Scientist: The target is a VapC family toxin from an Acidobacteriota bacterium: MNDKVFADTLYWVAVLNLKDQWHRQAVETRKLLGEIKIVTTETILIDVLNYFSEYGSLARKSAVDAVRTIMTDEEVEYLPHKSETFSAALDFYEKRLDKGYSLTDCVSMLTIKNLGLQEILTHDNHFEQESLTILL

The starting binder is a nanobody: DVQLVESGGGLVQPGGSLRLSCAASGDISSINLMGWYRQAPGKQRELVATIMSERFTNYADSVKGRFTISRDNAKNTVYLQMNSLRPEDTAVYYCNAEGLTDPKEAYDYWGQGTLVTVSS

This is the structural model for those sequences.
């Protein structure tokens, strides 16, 4: 039994934005998981901030505050980007040209598999195509 | 609108403890991120601690291990437990709340502040 789950951009956006249609499910699912560590990556946090790039300045400030909170929280295992990460993700991207995965998806998929994880806090069905268990 | 009222400040000796409270009222369902900031005389306001989604927390390096942020949903109140206080913790402490209430809109709200003085 793995005491860690991965969280992608869609999870964090759902948590942060009360108007996201997945907000309630994201909050409730996290409560049901109990005592676990959430794994996320620098690439995911970049993607979160990019999501809010077209919002107003207060919303963008709130996204910054959220990202800093995520990076330092004891329940979150934050993984910095490495050049090896990019190269491996690019190779994987090339092997899945028919799947429509973003490079961010590829980083996440490889990270989950390299850490021996199975579950991901997301509602993105792409992860099911790699035999991972989506939780939203 | 959201209204934030701080309490719990005061004078305390070095090494002592204080517990700050920030009671939120109004449309609190829009609030996702709350925090404490402080401003010492002649200095810029700085982050002390945040709590997001009642679960995820961040602390300034200068207070980590000594201060604890928490939230009581039943009372709509966020707390800052301050232990092992030092003279450099002397400041006005402000409660902050942030939330998204509309697509692409956010609001932040601030309390009026509560003074903490750490002195012999």
């Amino acid at each position: 039994m793995n005491d860690k789950v991965f969280a992608d951009t869609l999870y964090w956006v759902a948590v942060l934005n009360l108007k996201d249609q997945w907000h309630r499910q994201a909050v409730e699912t996290r409560k049901l998981l109990g005592e676990i560590k959430i794994v996320t990556t620098e690439t995911i946090l970049i993607d979160v901030l990019n999501y809010f790039s077209e919002y107003g300045s207060l919303a963008r400030k709130s996204a910054v505050d959220a990202v800093r909170t995520i990076m330092t929280d004891e329940e979150v295992e934050y993984l910095p980007h490495k050049s090896e990460t990019f190269s491996a993700a690019l190779d994987f991207y090339e092997k899945r040209l028919d799947k429509g995965y973003s490079l961010t998806d590829c980083v996440s998929m490889l990270t989950i598999k390299n850490l021996g994880l199975q579950e991901i806090l997301t509602h993105d069905n792409h992860f099911e195509q790699e035999s991972l268990t989506i939780l939203l | 609108d959201v209204q934030l009222v701080e309490s719990g400040g005061g004078l305390v000796q070095p090494g002592g403890s204080l517990r700050l409270s920030c009671a939120a009222s109004g449309d609190i369902s829009s609030i996702n991120l709350m925090g404490w900031y402080r401003q010492a005389p002649g200095k810029q306001r700085e982050l002390v601690a945040t709590i997001m989604s009642e679960r995820f927390t961040n602390y300034a390096d200068s207070v980590k291990g000594r201060f604890t942020i928490s939230r009581d949903n039943a009372k709509n109140t966020v707390y800052l437990q301050m232990n092992s206080l030092r003279p450099e913790d002397t400041a006005v402490y402000y409660c902050n709340a942030e939330g998204l209430t509309d697509p692409k809109e956010a609001y932040d709200y601030w309390g009026q502040g509560t003074l903490v003085t750490v002195s012999s």

Where do they meet?

Colleague: On a largely helical surface. The nanobody's CDR2 reaches target Trp12 and the stretch from Ala66 to Val76, while CDR3 lies against Leu16, Phe52, Leu58 and Ala59. Numbering runs sequentially along each chain, without an antibody scheme. All structures and binding outcomes here are computed, not measured.

Scientist: The first candidate changes binder Phe56 to His and Glu105 to Val. Phe56, in CDR2, rests against target Trp12, Ile38, Asp73 and Val76; Glu105, in CDR3, grazes Tyr55. How is binding affected?

Colleague: Predicted binding suffers badly, with no reliable pose. A smaller, more polar ring may suit that mostly hydrophobic patch poorly.

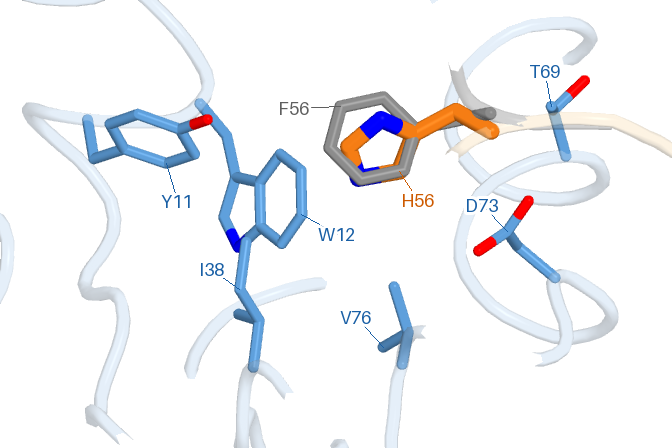
Binder Phe56 to His, overlaid on the parent's pose near target Trp12, Ile38 and Val76, with the old side chain gray, the new orange and target residues blue. Each close-up shows one of several predicted models, with close polar atoms joined by dashes; some don't hold up in repeat predictions, and the text doesn't count them.

Scientist: Next come Glu98 to Asn and Leu100 to Asn, in CDR3. Glu98 hydrogen-bonds to target Ser62 near Asp65; Leu100 contacts Leu16, Asn17, Phe52 and Ala59. Candidate and parent sequence bind about equally: true or false?

Colleague: False; the candidate is predicted to bind worse. Its placement is uncertain, but replacing leucine with an amide plausibly sacrifices hydrophobic packing.

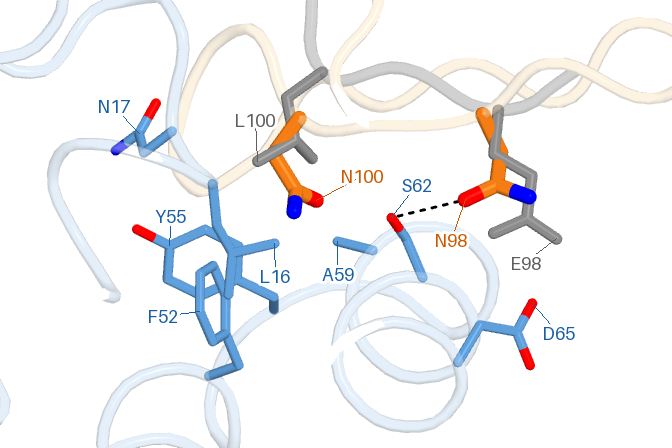
Leu100 to Asn and Glu98 to Asn, near target Leu16, Phe52 and Ser62.

Scientist: Take Leu33 to Ile with Glu54 to Ala. Leu33, in CDR1, leans on target Asp65; binder Glu54, in CDR2, has no consistent partner. Better, worse or tie?

Colleague: Worse, by prediction. No dependable pose emerges, and the old contacts don't explain why.

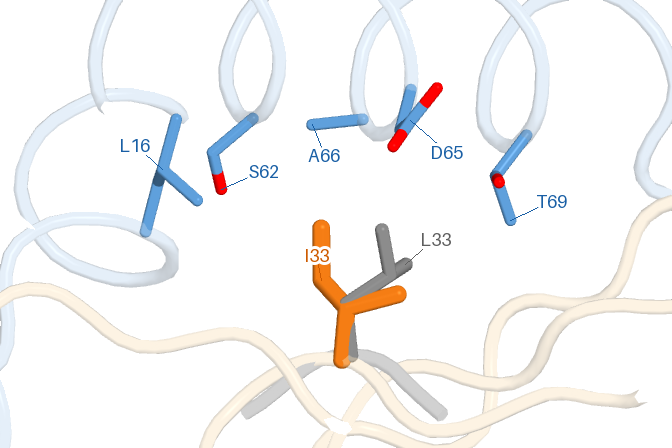
Leu33 to Ile, near target Asp65 and Ala66.

Scientist: I'm tempted to drop Glu54 to Ala paired with Asp108 to His. Asp108, in CDR3, touches target Leu58. Would I miss a better binder?

Colleague: No, predicted binding declines sharply. Without a trustworthy pose, I can't blame either substitution.

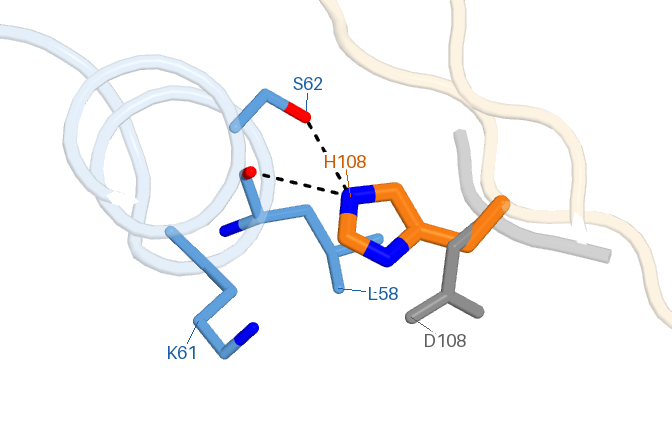
Asp108 to His, near target Leu58, Lys61 and Ser62.

Scientist: How does Phe56 to Thr with Pro103 to Tyr fare? Phe56 occupies the target's Trp12 patch, and Pro103, in CDR3, makes no steady contact.

Colleague: Far worse in the model, with no settled pose. Threonine probably covers too little of the patch, and losing proline could loosen CDR3.

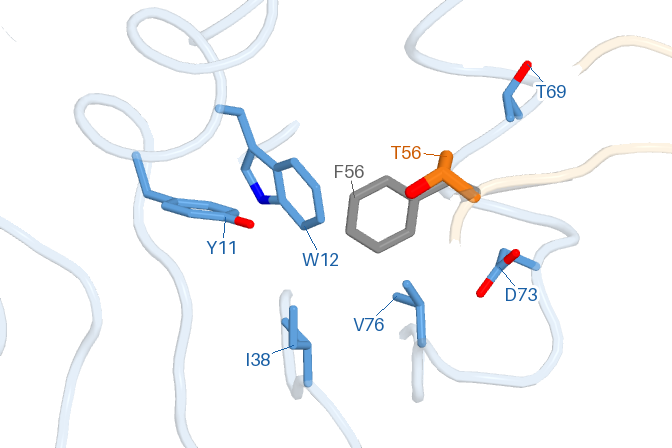
Phe56 to Thr, overlaid on the parent's pose near target Trp12, Ile38 and Val76.

Scientist: Characterise Leu33 to Ala with Arg55 to Gly. Leu33 meets target Asp65; Arg55, in CDR2, forms a salt bridge with Glu75 and lies against the like-charged Arg30.

Colleague: The predicted effect is strongly unfavourable, leaving the pose unresolved. Trimming both side chains presumably costs packing, and glycine cannot make the salt bridge.

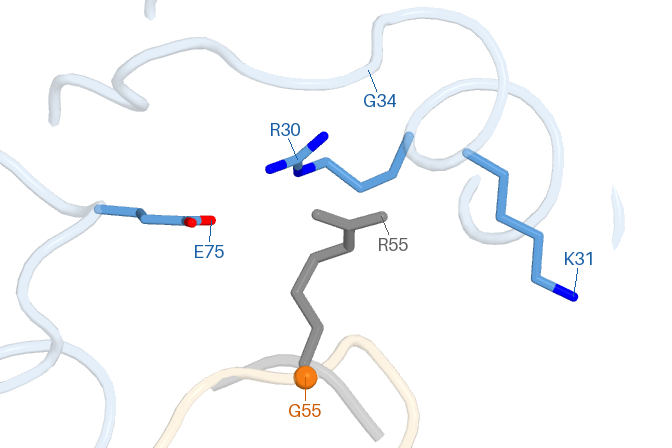
Arg55 to Gly, near target Arg30 and Glu75.

Scientist: Now Phe56 to Tyr, Asp102 to Gly and Asp108 to His. The old residues contact the target's Trp12 patch, Lys19 (faintly) and Leu58, respectively. I claim a tie.

Colleague: False; predicted binding is better, and this becomes the parent sequence. Tyr56 keeps Trp12, Asp73 and Val76, loses Ile38 and hydrogen-bonds to target Tyr11. His108 hydrogen-bonds to Ser62 and the Leu58 backbone and touches Lys61, while Gly102 only skims the surface. The new bonds may outweigh binder Lys104 losing its salt bridge to target Glu54 and its packing on Tyr55, though no substitution is isolated.

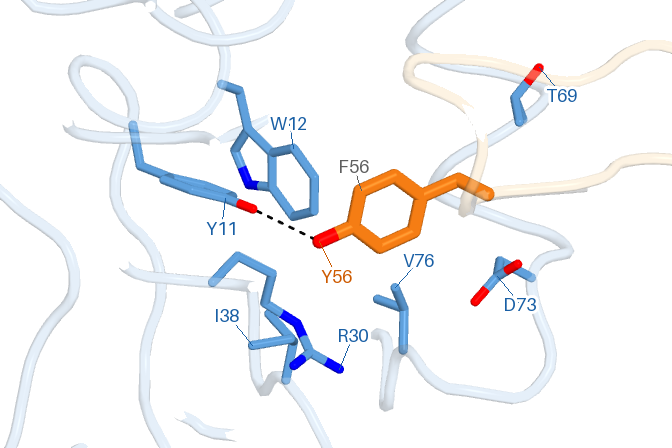
Phe56 to Tyr, near target Tyr11, Trp12 and Asp73.

Scientist: Tag Tyr56 to Phe with Asn58 to Tyr as better, worse or tie. Tyr56 bonds to target Tyr11; Asn58, in CDR2, contacts Thr69 and hydrogen-bonds to Thr72.

Colleague: Much worse, as modelled, with no credible pose. The hydroxyl at binder position 56 is gone, and a ring at 58 may crowd the target's helix.

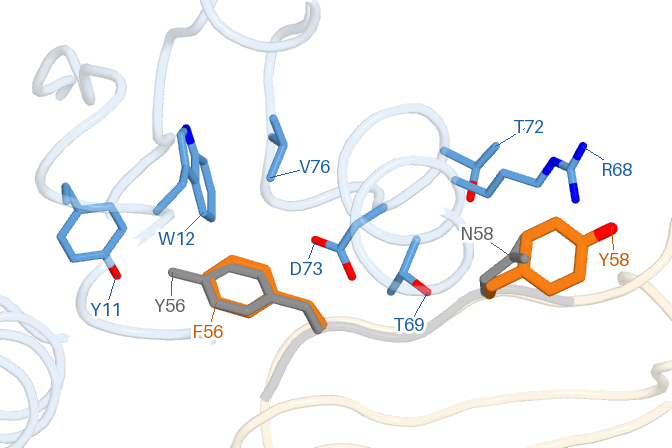
Tyr56 to Phe and Asn58 to Tyr, near target Tyr11, Thr69 and Thr72.

Scientist: Would skipping Glu54 to Ala with Asn58 to Gln cost me a better binder? Binder Glu54 lacks a steady partner, and Asn58 sits against target Thr69 and Thr72.

Colleague: Yes, it is predicted to bind better, so both substitutions join the parent sequence. Gln58 gives up Thr72 and lies against Arg68 and Thr69, perhaps through its longer reach. Ala54 has no steady contact either, and binder Leu100 loses Asn17. Since Ala54 also appears in two losing candidates, its own contribution is unclear.

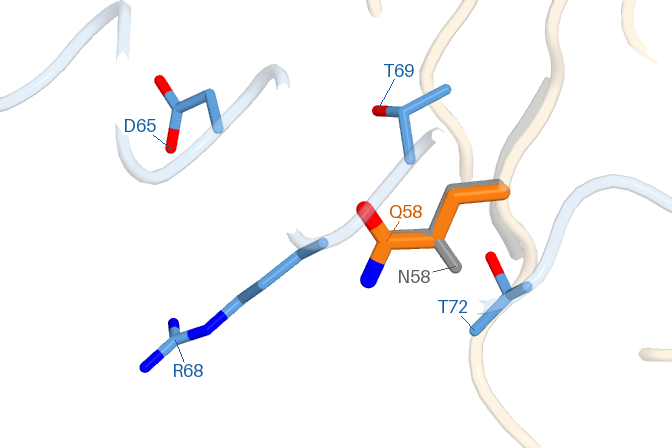
Asn58 to Gln, near target Arg68, Thr69 and Thr72.

Scientist: Briefly, how do Ser53 to Val, Pro103 to Leu and Ala106 to Phe fare? Ser53, in CDR2, brushes target Val15 and Val27. Pro103 now rests on Tyr55, with a backbone hydrogen bond to Gly56, and Ala106 sits against Leu58 and Ala59.

Colleague: Far worse, computationally, with no firm placement. Phenylalanine may not fit in alanine's space, and proline may be shaping the loop.

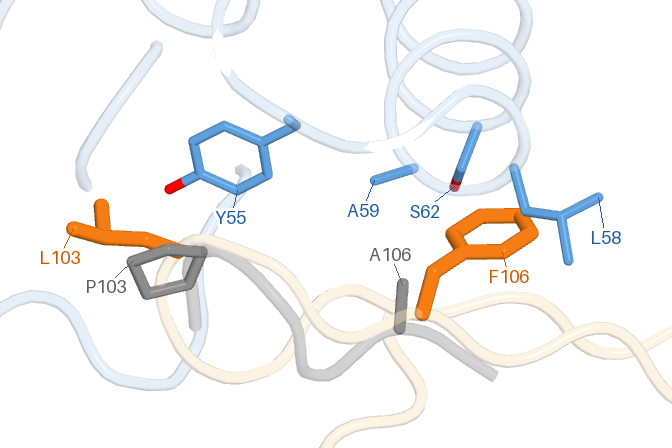
Ala106 to Phe and Pro103 to Leu, near target Tyr55, Leu58 and Ala59.

Scientist: What is the effect of Tyr56 to Phe with Gly102 to Val? Tyr56 now hydrogen-bonds to target Tyr11 and Arg30; Gly102 grazes Asn17 and Tyr55.

Colleague: Modelled binding suffers greatly, and the pose is uncertain. Phenylalanine cannot make those bonds, and valine could restrict a bend in CDR3.

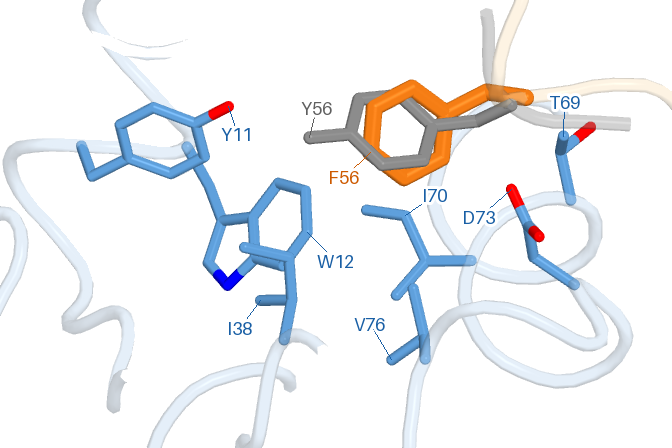
Tyr56 to Phe, near target Tyr11, Trp12 and Asp73.

Scientist: Consider Leu33 to His, Thr50 to Leu and His108 to Ile. Leu33 touches target Asp65, Thr50 in CDR2 hydrogen-bonds to Thr69, and His108 bonds to Leu58 and Ser62. Binding stays level: true or false?

Colleague: False; it is predicted to be far worse, without a convincing pose. Leucine and isoleucine side chains cannot hydrogen-bond, which may contribute.

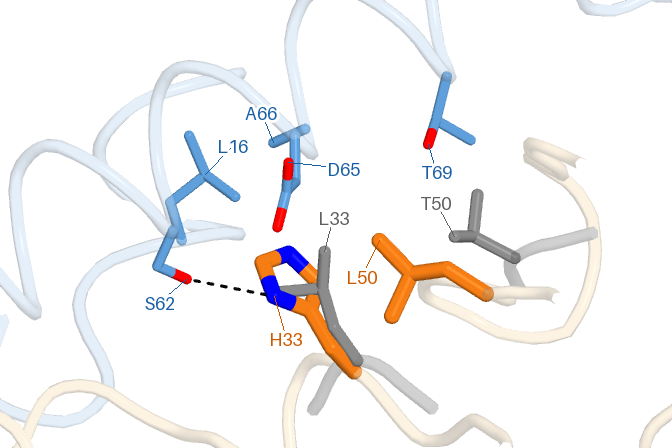
Leu33 to His and Thr50 to Leu, near target Asp65 and Thr69.

Scientist: Which tag suits Leu33 to Ile with His108 to Asp? Again, the old residues meet target Asp65 and the Leu58, Lys61 and Ser62 group, respectively.

Colleague: Better, by prediction, and both carry forward. Ile33 shifts onto Ala66, plausibly a better hydrophobic partner, and binder Gln58 gains a hydrogen bond to Thr69. Asp108 touches only Leu58, so histidine's bonds appear dispensable. Ile33 belongs to an earlier loser too, suggesting that context matters.

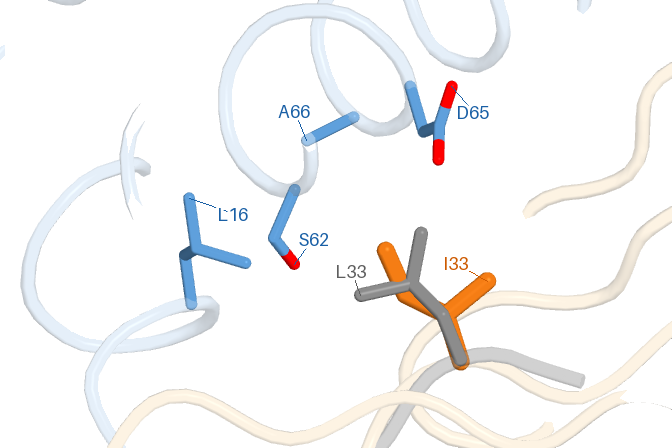
Leu33 to Ile, near target Asp65 and Ala66.

Scientist: Suppose I discard Ser30 to Asn, Tyr56 to Phe and Thr101 to Ala. Ser30, in CDR1, brushes target Leu18; Tyr56 bonds to Tyr11 and Arg30; Thr101 contacts Leu18 and Lys19. Am I missing an improvement?

Colleague: No, expected binding declines. Phe56 regains Ile38 but loses both hydrogen bonds, Ala101 loses Leu18, and Asn30 still only brushes it. Every candidate restoring Phe56 falls behind, which suggests the hydroxyl matters, although other substitutions always accompany it.

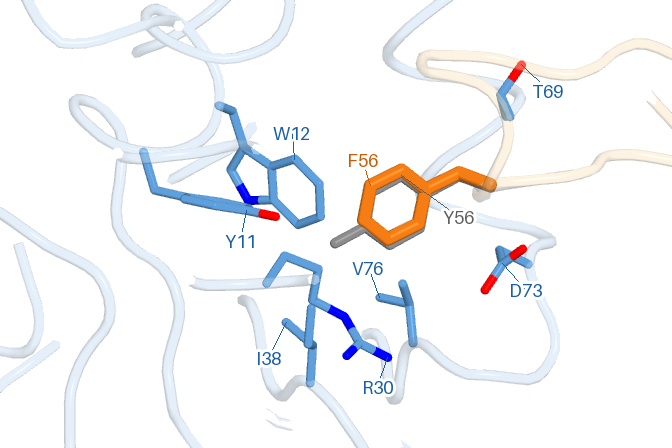
Tyr56 to Phe, near target Tyr11, Arg30 and Ile38.

Scientist: How do Thr57 to Ser, Leu100 to Ile and Asp108 to Arg fare? Thr57, in CDR2, bonds to target Asp73 through backbone and side chain. Leu100 contacts Leu16, Asn17, Phe52, Tyr55 and Ala59, and Asp108 touches Leu58.

Colleague: About equally in the model, so the parent sequence stays. Ser57 keeps only the backbone bond, Ile100 trades Leu16 for Ser62, and Arg108 retains Leu58 but approaches the like-charged Lys61. Elsewhere, binder Asn32 loses contacts while Ile33 and Ala54 gain some. Gains and losses may cancel.

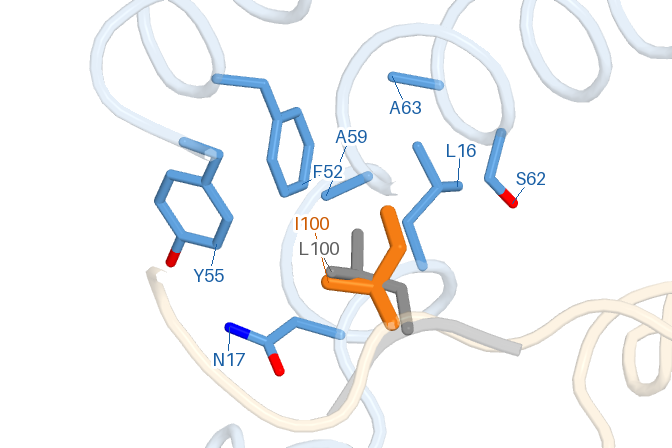
Leu100 to Ile, near target Leu16, Phe52 and Ser62.

Scientist: Characterise Gly99 to Asp with Gly102 to Glu, both in CDR3. Gly99 skims target Leu18, and Gly102 skims Asn17 and Tyr55.

Colleague: Strongly unfavourable, by prediction, with no reliable pose. Such faint contacts explain little; the loop may need glycine's flexibility or dislike two added negative charges.

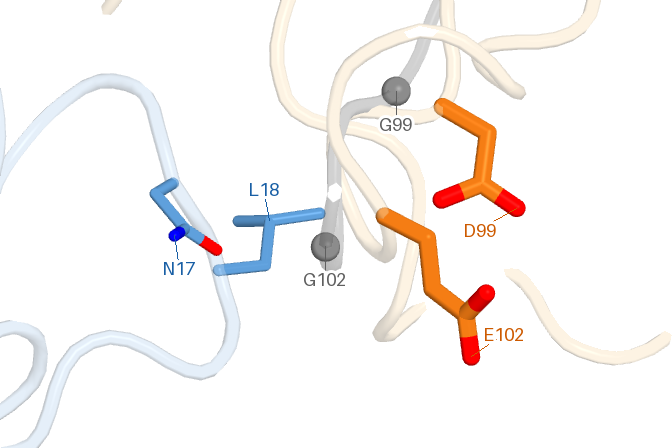
Gly102 to Glu and Gly99 to Asp, overlaid on the parent's pose near target Asn17 and Leu18.

Scientist: Take Asn32 to His with Ser53 to Thr. Asn32, in CDR1, hydrogen-bonds to the backbone of target Val15 and Leu16 and touches Leu18; Ser53 grazes Val15 and Val27. These match the parent sequence: true or false?

Colleague: False; predicted binding is far worse. His32 rests on Leu16 and bonds to Ser62, Thr53 contacts Val15, and binder Ile33 picks up Asp65. These additions apparently cannot replace the amide's bonds to the target backbone.

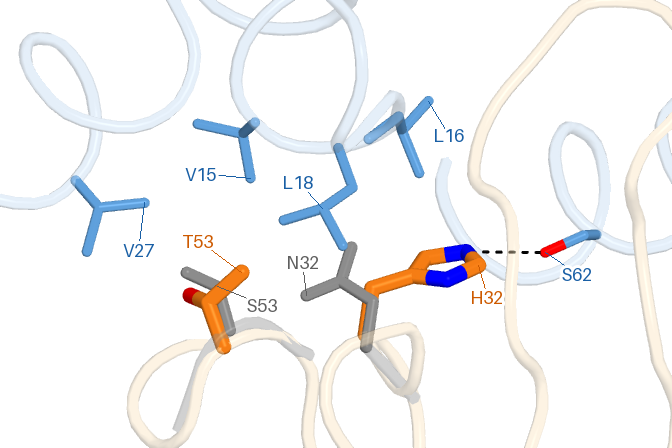
Asn32 to His and Ser53 to Thr, near target Val15, Leu16 and Ser62.

Scientist: Which design comes out best overall?

Colleague: The one carrying Leu33 to Ile, Glu54 to Ala, Phe56 to Tyr, Asn58 to Gln and Asp102 to Gly. It is predicted to bind far better than the start, with moderate confidence in the interface. Its sequence is: DVQLVESGGGLVQPGGSLRLSCAASGDISSINIMGWYRQAPGKQRELVATIMSARYTQYADSVKGRFTISRDNAKNTVYLQMNSLRPEDTAVYYCNAEGLTGPKEAYDYWGQGTLVTVSS

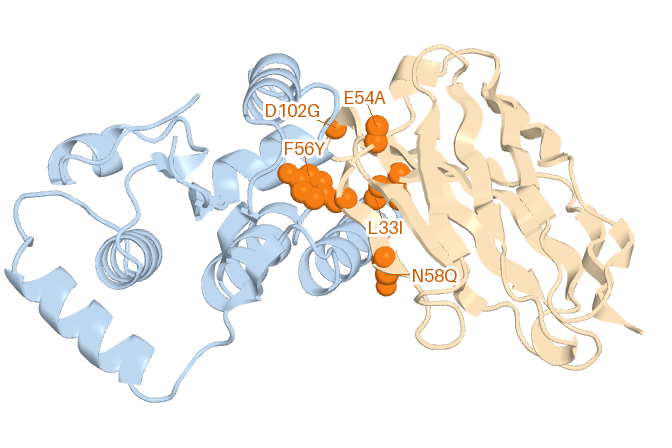
The final complex, with the target pale blue, the binder pale orange and side chains differing from the start as orange spheres.

Scientist: So what does this target want from a binder?

Colleague: The predictions favour hydrophobic packing edged with hydrogen bonds, though every candidate combines substitutions, so individual preferences are inferred. In CDR2, they favour Tyr56, its ring on target Trp12 and its hydroxyl reaching Tyr11 and Arg30. Binder Thr50 and Gln58 offer polar partners to Thr69, Met52 covers Ala66 and Ile70, Arg55 pairs with Glu75, and the backbone of residue 57 holds Asp73. In CDR1, they favour the Asn32 amide against the target's Val15 and Leu16 backbone, and aliphatic Ile33 against Ala66. In CDR3, they favour leucine or perhaps isoleucine at 100 against target Phe52, with Pro103 on Tyr55, a small residue at 106 and glycines at 99 and 102. Position 108 seems more permissive.

They disfavour smaller side chains at binder position 56, a polar one at 100, extra bulk at 32 or 106, a ring at 58, and giving up the hydrogen bond at 50 or the salt bridge at 55.